Engineer: The target is a ribbon-helix-helix domain antitoxin from Neisseriaceae: MSKRTSITERLKKSRNRQTRLNFAHEWADRWEDEYVTLIERLKRAVAAQDDGRIAELFGDLGGLNRPKFAALHNVIDELDTPTRELED

The starting antibody Fv, with VH and VL each numbered sequentially, is: VH: QVQLVQSGAEVKKPGASVKVSCKASGYTSDDRLRHWVRQAPGQGLEWMGYINLNVGYAKYAQNFQDRVTMTRDTSISTAYMELSRLRSDDTAVYYCARGPGKTGGQFIMAYWGQGTTVTVSS VL: DIVMSQSPSSLSASVGDRVTITCKSSQSIYDDDSDINYLAWYQQKPGKSPKLLIYWANTLQSGVPDRFSGSGSGTDFTLTISSLQPEDFATYYCQQSYGDITFGQGTKLEIK

The two are predicted to dock like this:
């Protein structure tokens, strides 16, 4: 099972301000896509009256969003941390 | 009805640049990302990158990173892709594409432009 | 980049046949957080833009005939046409969006 590198880990490894901003933008684009995707799956489960699937998808939304909101504070802190542009 | 209409065919010399436009019409209120994909004659599909239409951020495929620029003009619902330092192997049909909208899937391509043929010849 | 390998590169089949096309990714494109396989299938006819058939590995796009179906998870995916029709002559591409988007090399389907 593949695991994506966390946004905080990516930011800490980069020394270039613009590259770090690009990572944050990409992270936000992916988060939004995952969120609206789960919302669409939930709408379908509601239309199908699949109570078990509905409950599972509410759990999945919490599992997606809670870590992202927690990480958001860390992202802000990392973007605010002074860095020197050594290679760009 | 969602439509993506691209600018017309281009003939260019090596070393020149080309800028292809992609105008969206129909229901566009949840149109977030515009993807660009090219296809050389007789070849498969090659993703070039996307632009976030709301904030103007663009992510480029690694092979195009140093030659492609993606921009947009939200006032006319138009995205642009510019490829510089053209070579003969840049001859291809260039497509713009977008996801289904409100239903999610911004990284799948539910709507495609008609394609723009770019020919690069000496 | 995640490499997408399609098999076969081409095939010929008769109208009414059941056809399967496979797509294999160089790494898993399943995301535990969303419970989604980030795999789409496209059909392309000569001179035309690609047409989305299947997304999230097994979800049929609106307006696509139900003889098309998708299956698989992780690294191994299959597009199935349950009863081949003359209008299904085309090239088929898989696409992943777990990482930076990549397409398979294509499978040309000839009806005969």
């Amino acid at each position: 099972m593949s695991k994506r590198t966390s946004i905080t880990e990516r930011l800490k490894k980069s020394r270039n301000r613009q590259t770090r901003l690009n990572f944050a933008h990409e992270w936000a684009d992916r988060w939004e896509d995952e969120y609206v995707t789960l919302i669409e799956r939930l709408k379908r489960a509601v239309a199908a009256q699949d109570d078990g699937r509905i409950a599972e998808l509410f759990g999945d939304l919490g599992g997606l969003n809670r870590p992202k909101f927690a990480a958001l504070h860390n992202v802000i802190d990392e973007l605010d941390t002074p860095t020197r542009e050594l290679e760009d | 009805q969602v439509q993506l209409v691209q600018s017309g065919a281009e003939v260019k010399k090596p070393g020149a640049s080309v800028k292809v436009s992609c105008k969206a019409s129909g229901y566009t209120s949840d149109d977030r990302l515009r993807h660009w994909v090219r296809q050389a004659p007789g070849q498969g599909l090659e993703w070039m990158g996307y632009i976030n239409l709301n904030v103007g951020y663009a992510k480029y495929a690694q092979n195009f990173q140093d030659r492609v620029t993606m921009t947009r003009d939200t006032s006319i619902s138009t995205a642009y892709m510019e490829l510089s330092r053209l070579r003969s192997d840049d001859t291809a049909v260039y497509y713009c594409a977008r996801g289904p909208g409100k239903t999610g899937g911004q990284f799948i391509m539910a709507y495609w432009g008609q394609g723009t043929t770019v020919t690069v010849s000496s | 980049d995640i490499v997408m390998s399609q098999s076969p590169s081409s095939l010929s089949a008769s109208v009414g046949d059941r056809v399967t096309i496979t797509c294999k990714s160089s790494q898993s494109i399943y995301d535990d957080d969303s419970d989604i396989n980030y795999l789409a299938w496209y059909q392309q006819k000569p001179g035309k833009s690609p047409k989305l058939l299947i997304y999230w590995a097994n979800t049929l796009q609106s307006g696509v005939p139900d003889r098309f179906s998708g299956s698989g998870s992780g690294t191994d995916f299959t597009l199935t046409i349950s009863s081949l029709q003359p209008e299904d002559f085309a090239t088929y591409y898989c696409q992943q969006s777990y990482g930076d988007i990549t397409f398979g090399q294509g499978t040309k389907l000839e009806i005969k």

Analyst: All structures and binding changes here are computed predictions, not measurements.

Engineer: True or false: VH G105R + VL Y55I would cost the antibody some binding.

Analyst: True, the predicted loss is large. VH Gly105 grazes target Asp33 and Thr37, while VL Tyr55 hydrogen-bonds to target Arg44. Isoleucine lacks tyrosine's hydroxyl and arginine may crowd the loop, but without a reliable pose, neither cause is established.

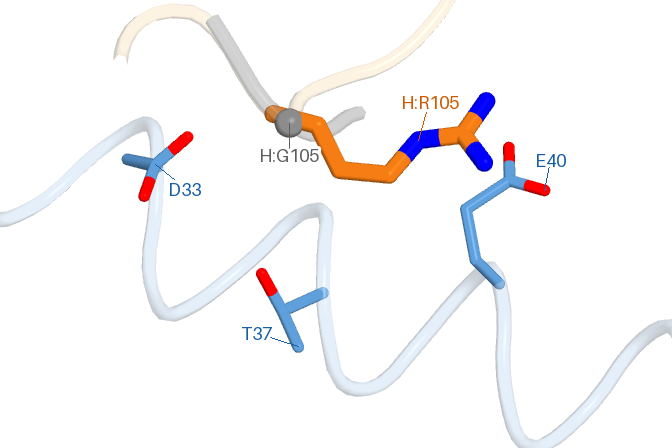
VH G105R beside target Asp33, Thr37 and Glu40, with the old side chain gray, the new one orange and target residues blue. Here and below, any dashes link polar atoms that lie close in one sampled model; a bond that most other predictions lack is treated as absent in the text.

Engineer: Is the effect of VH R32N + VL D35W + VL S97D on affinity positive, negative, or null?

Analyst: Strongly negative in the prediction. The new geometry is uncertain, but the replacements cannot keep the salt bridges from VH Arg32 to target Glu32 and from VL Asp35 to target Arg53.

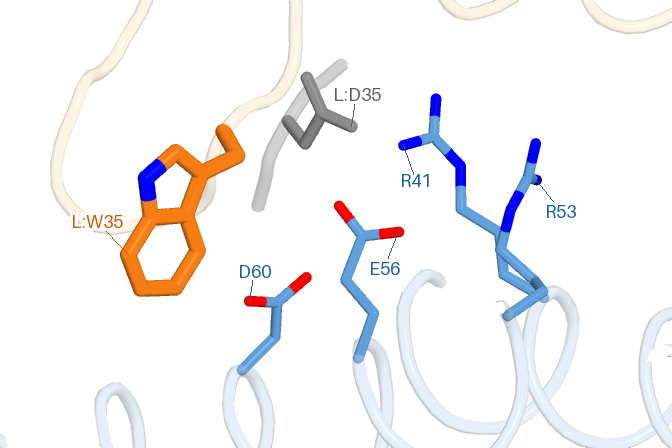
VL D35W with target Arg41, Arg53, Glu56 and Asp60.

Engineer: True or false: with VL S97T + G99D, the antibody no longer binds as well as the template, our best design so far.

Analyst: True, it is predicted to bind far less well. Both original residues hydrogen-bond to target Arg30 through their backbones. Larger side chains might distort that loop, though no dependable structure shows this.

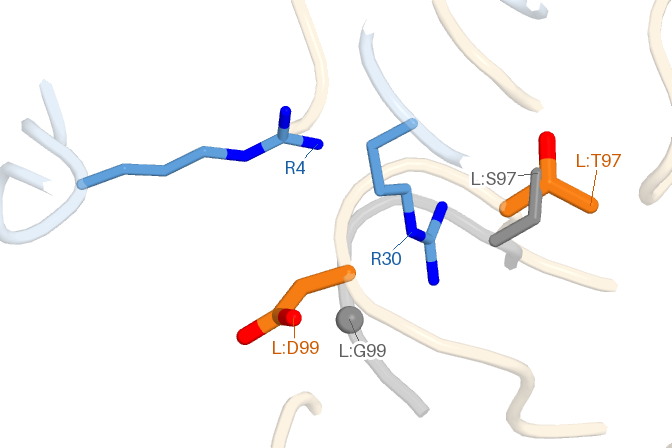
VL S97T + G99D laid onto the earlier pose, with target Arg4 and Arg30.

Engineer: What does VH G104T + VH G105S + VL S34R do to binding?

Analyst: Nothing notable; predicted binding holds steady. VH Ser105 gains a hydrogen bond to target Asp33, and VL Arg34 a salt bridge to target Glu34. However, VH Thr103 stops packing against target Glu40 and VL Asp35 loses target Arg53, perhaps cancelling the gains. The starting design remains the template.

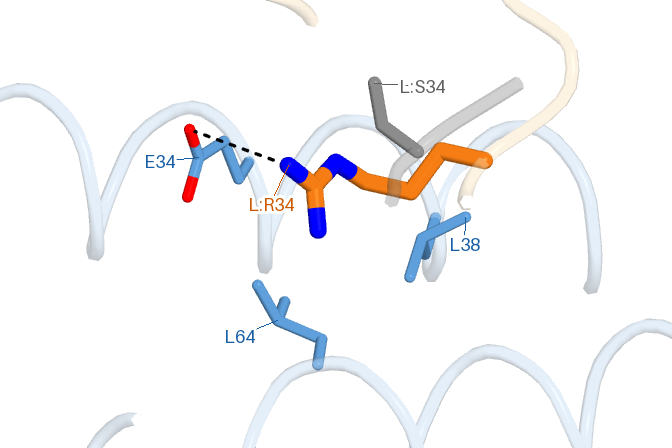
VL S34R with target Glu34, Leu38 and Leu64.

Engineer: True or false: VH G104E + VL S28P + VL T59S would sacrifice some binding.

Analyst: True, modelled binding falls sharply. The original residues only brush the target and the variant has no clear placement, so contacts don't explain the loss.

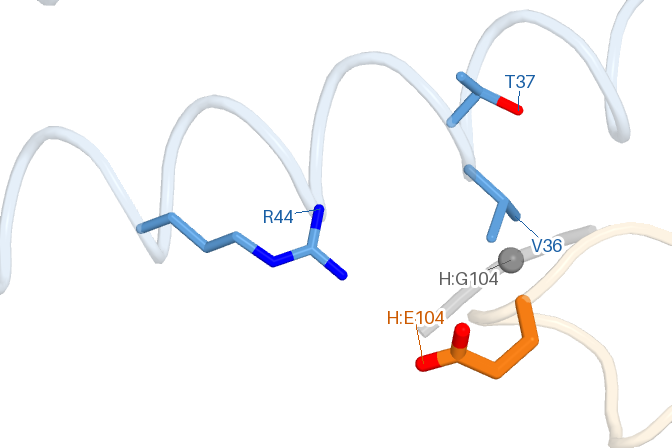
VH G104E with target Val36, Thr37 and Arg44.

Engineer: Is VH Y57R + VH F107K + VL D100R positive, negative, or null for affinity?

Analyst: Negative, by a wide computed margin. VH Tyr57 rests against target Asn22, His25 and Glu26, and VH Phe107 against target Asp29, Arg30 and Asp33. Losing those rings may outweigh relieving the repulsion between VL Asp100 and target Glu26, although the pose is unresolved.

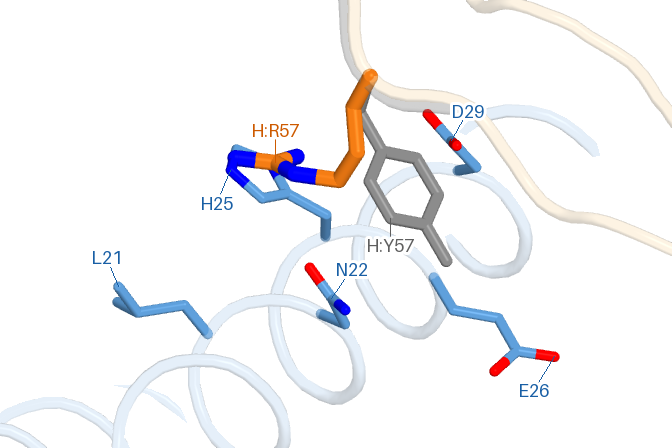
VH Y57R laid onto the earlier pose, with target Asn22, His25, Glu26 and Asp29.

Engineer: True or false: VH R32D + Y57D leaves binding weaker than the template's.

Analyst: True, far weaker as modelled, with no trustworthy pose. Aspartate at VH 32 would face target Glu32 with a like charge, and at VH 57 would replace ring packing with an acid near target Glu26. Repulsion is plausible at both.

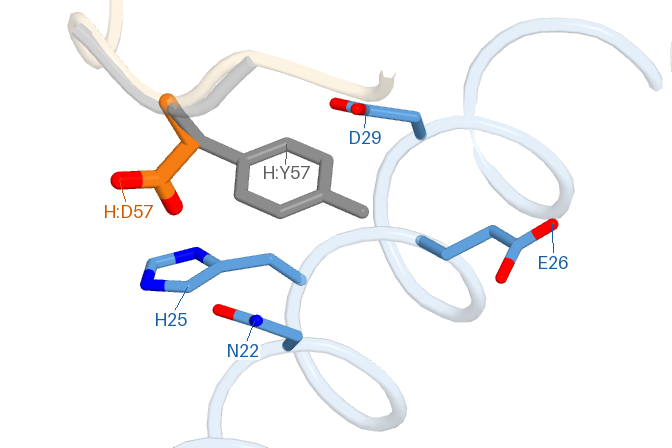
VH Y57D laid onto the earlier pose, with target Asn22, His25, Glu26 and Asp29.

Engineer: What does VL D31R + D35R do to binding?

Analyst: It strengthens predicted binding, and this becomes the template. Both aspartates sit near target acids. Now VL Arg31 forms a salt bridge with target Glu34, and VL Arg35 with target Glu56 and Asp60. That apparently outweighs their proximity to target Lys68 and Arg53, including the lost bridge to the latter.

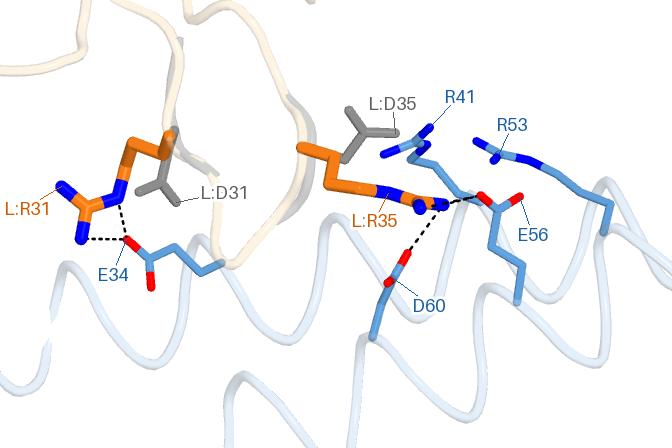
VL D31R + D35R with target Glu34, Arg41, Arg53, Glu56 and Asp60.

Engineer: True or false: VH K102Q + VL R35S + VL T59N would cost some binding.

Analyst: True, predicted binding drops. VL Ser35 gives up the bridges to target Glu56 and Asp60. Its backbone hydrogen bond to target Arg41, and a new bond from VL Asn59 to target Arg44, seem not to compensate. VH 102 stays peripheral.

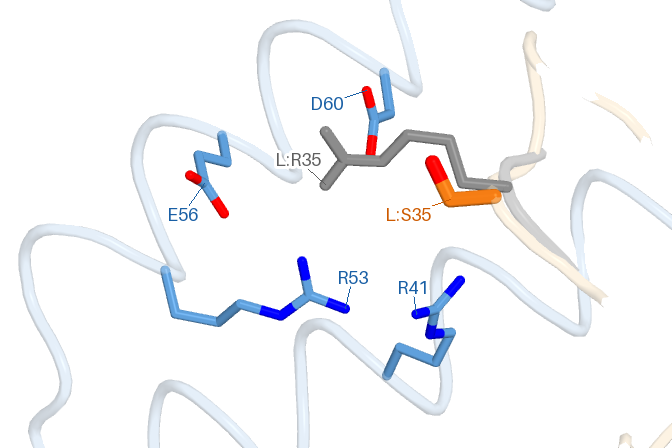
VL R35S with target Arg41, Arg53, Glu56 and Asp60.

Engineer: Is the effect of VL I29V + R31D positive, negative, or null?

Analyst: Essentially null for computed affinity, so the template stays. VL 29 makes no lasting contact either way, while VL Asp31 trades the bridge to target Glu34 for a like-charge approach. This suggests VL Arg35 supplies most of the earlier gain.

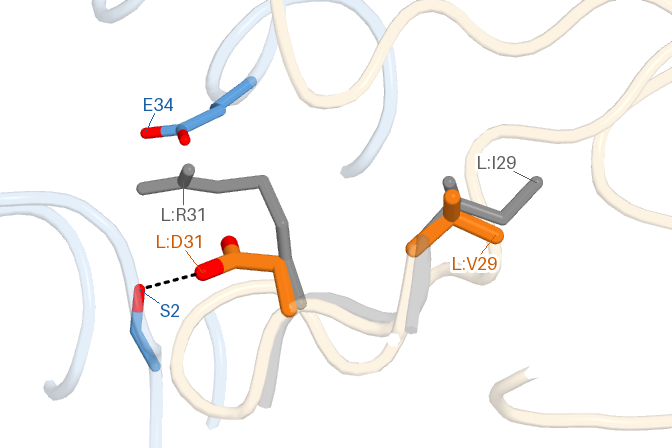
VL I29V + R31D with target Ser2 and Glu34.

Engineer: True or false: with VH V55R + G104Y, binding falls short of the template's.

Analyst: False; it is predicted to bind better, and both mutations carry forward. Where valine only skims target His25, VH Arg55 hydrogen-bonds to it and pairs with target Asp29. VH Tyr104 turns glycine's faint contact into packing against target Val36 and Glu40, plus a hydrogen bond to Arg44. Either mutation, or both, could account for the gain.

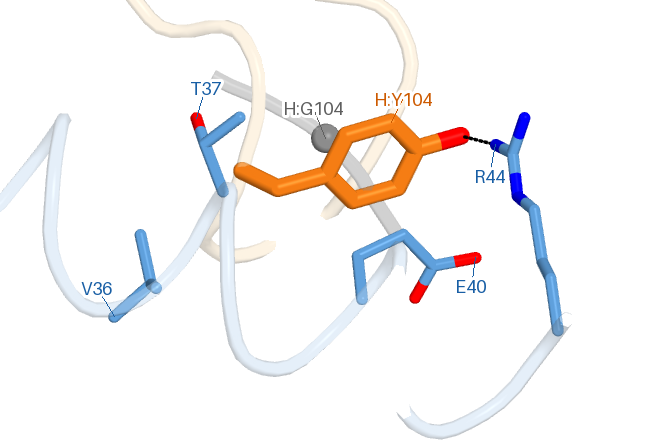
VH G104Y with target Val36, Thr37, Glu40 and Arg44.

Engineer: What does VH Y104P + VL R31D do to binding?

Analyst: It greatly weakens modelled binding. Proline keeps none of the tyrosine's contacts, and VL Trp56 stops packing against target Arg44. The bridge to target Glu34 also goes, but an earlier trial tolerates R31D, making proline the likelier cause.

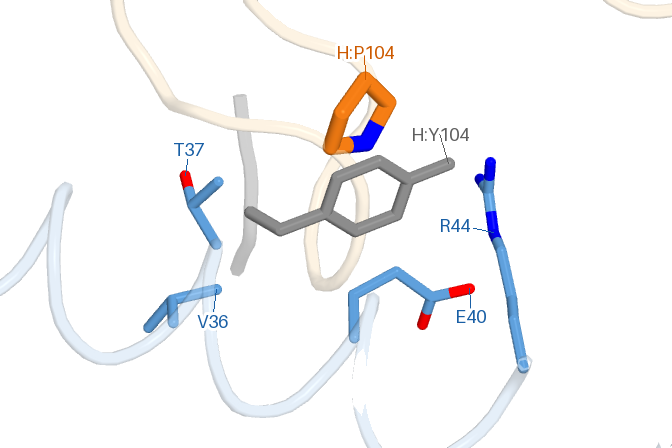
VH Y104P with target Val36, Thr37, Glu40 and Arg44.

Engineer: True or false: VL R31D + D33Y + Y38S would cost the antibody some binding.

Analyst: False; it gains predicted binding and becomes the template. VL Asp33 touches target Leu64 but sits near the like-charged Glu34. Tyrosine removes that charge and lies against target Glu34, Leu64 and Lys68, while VL Ser34 gains packing nearby. This plausibly offsets the bridges lost from VL 31 to target Glu34 and from VL Arg35 to target Glu56. VL Ser38 makes no stable contact, though it could help indirectly.

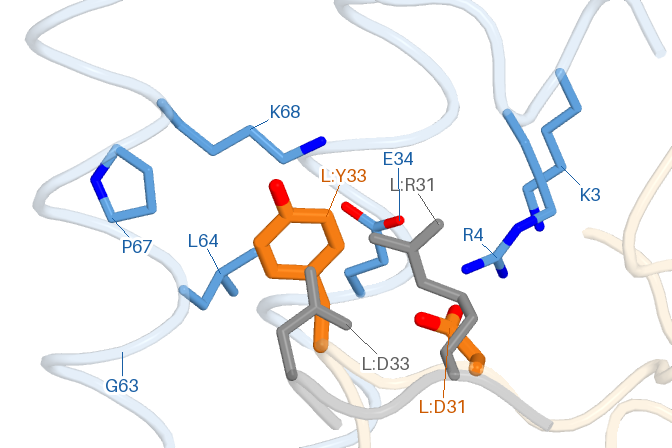
VL R31D + D33Y with target residues including Glu34, Leu64 and Lys68.

Engineer: Is VH R32I + VH Y57W + VL S97G positive, negative, or null for affinity?

Analyst: Heavily negative, as computed. Isoleucine cannot form the salt bridge with target Glu32, tryptophan may fit poorly by target His25, and glycine may loosen the backbone holding target Arg30. Without a settled pose, the cause is uncertain.

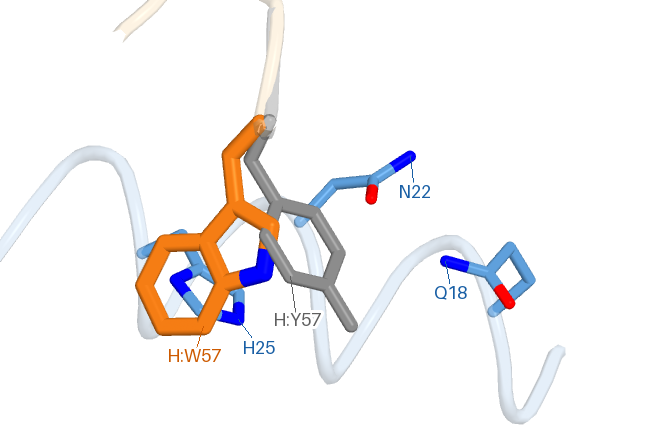
VH Y57W laid onto the earlier pose, with target Gln18, Asn22 and His25.

Engineer: True or false: with VH K59S + VL S34G + VL Y55S, the antibody no longer matches the template's binding.

Analyst: True, expected binding is far weaker. The pose is unclear, but shortening these side chains presumably removes VH Lys59's bridge to target Glu26, VL Ser34's packing against target Glu34 and Thr37, and VL Tyr55's hydrogen bond to target Arg44.

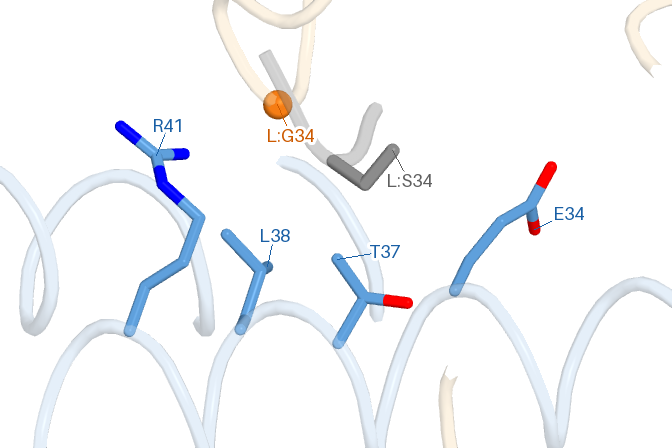
VL S34G laid onto the earlier pose, with target Glu34, Thr37, Leu38 and Arg41.

Engineer: Which design is best overall?

Analyst: The one carrying VH V55R + G104Y and VL D33Y + D35R + Y38S. It is predicted to bind far better than the start, with a confidently modelled interface: VH: QVQLVQSGAEVKKPGASVKVSCKASGYTSDDRLRHWVRQAPGQGLEWMGYINLNRGYAKYAQNFQDRVTMTRDTSISTAYMELSRLRSDDTAVYYCARGPGKTYGQFIMAYWGQGTTVTVSS VL: DIVMSQSPSSLSASVGDRVTITCKSSQSIYDDYSRINSLAWYQQKPGKSPKLLIYWANTLQSGVPDRFSGSGSGTDFTLTISSLQPEDFATYYCQQSYGDITFGQGTKLEIK

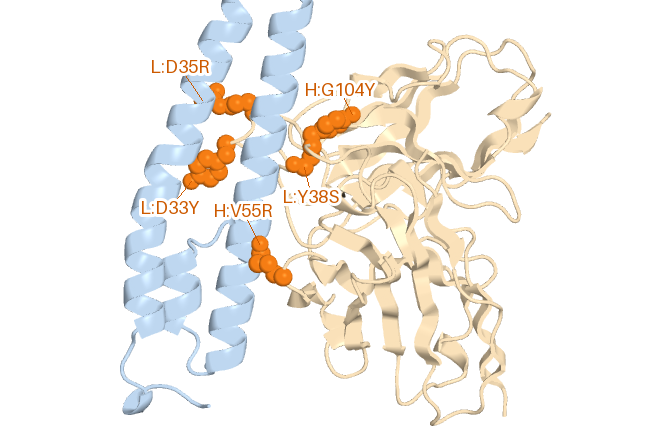
The final complex, with the target pale blue, the antibody pale orange and side chains that differ from the start as orange spheres.

Engineer: What does this target want from a binder?

Analyst: The predictions favor positive side chains facing its acids: VH Arg32 at target Glu32, VH Arg55 at Asp29, VH Lys59 at Glu26, and VL Arg35 at Asp60. They also favor aromatics along its helices: VH Tyr57, Tyr104 and Phe107, and VL Tyr33 and Trp56. Hydrogen bonds complete the interface, from VH Tyr50 and Asn52 to target Asp29, VL Tyr55 to target Arg44, and the VL Ser97 and Gly99 backbones to target Arg30. VL 31 appears to accept either charge.

Every trial combines mutations, so individual preferences are inferred. Still, the predictions argue against removing those positive anchors, swapping packed rings for charges, placing proline at VH 104, or altering VL 55, 97 and 99.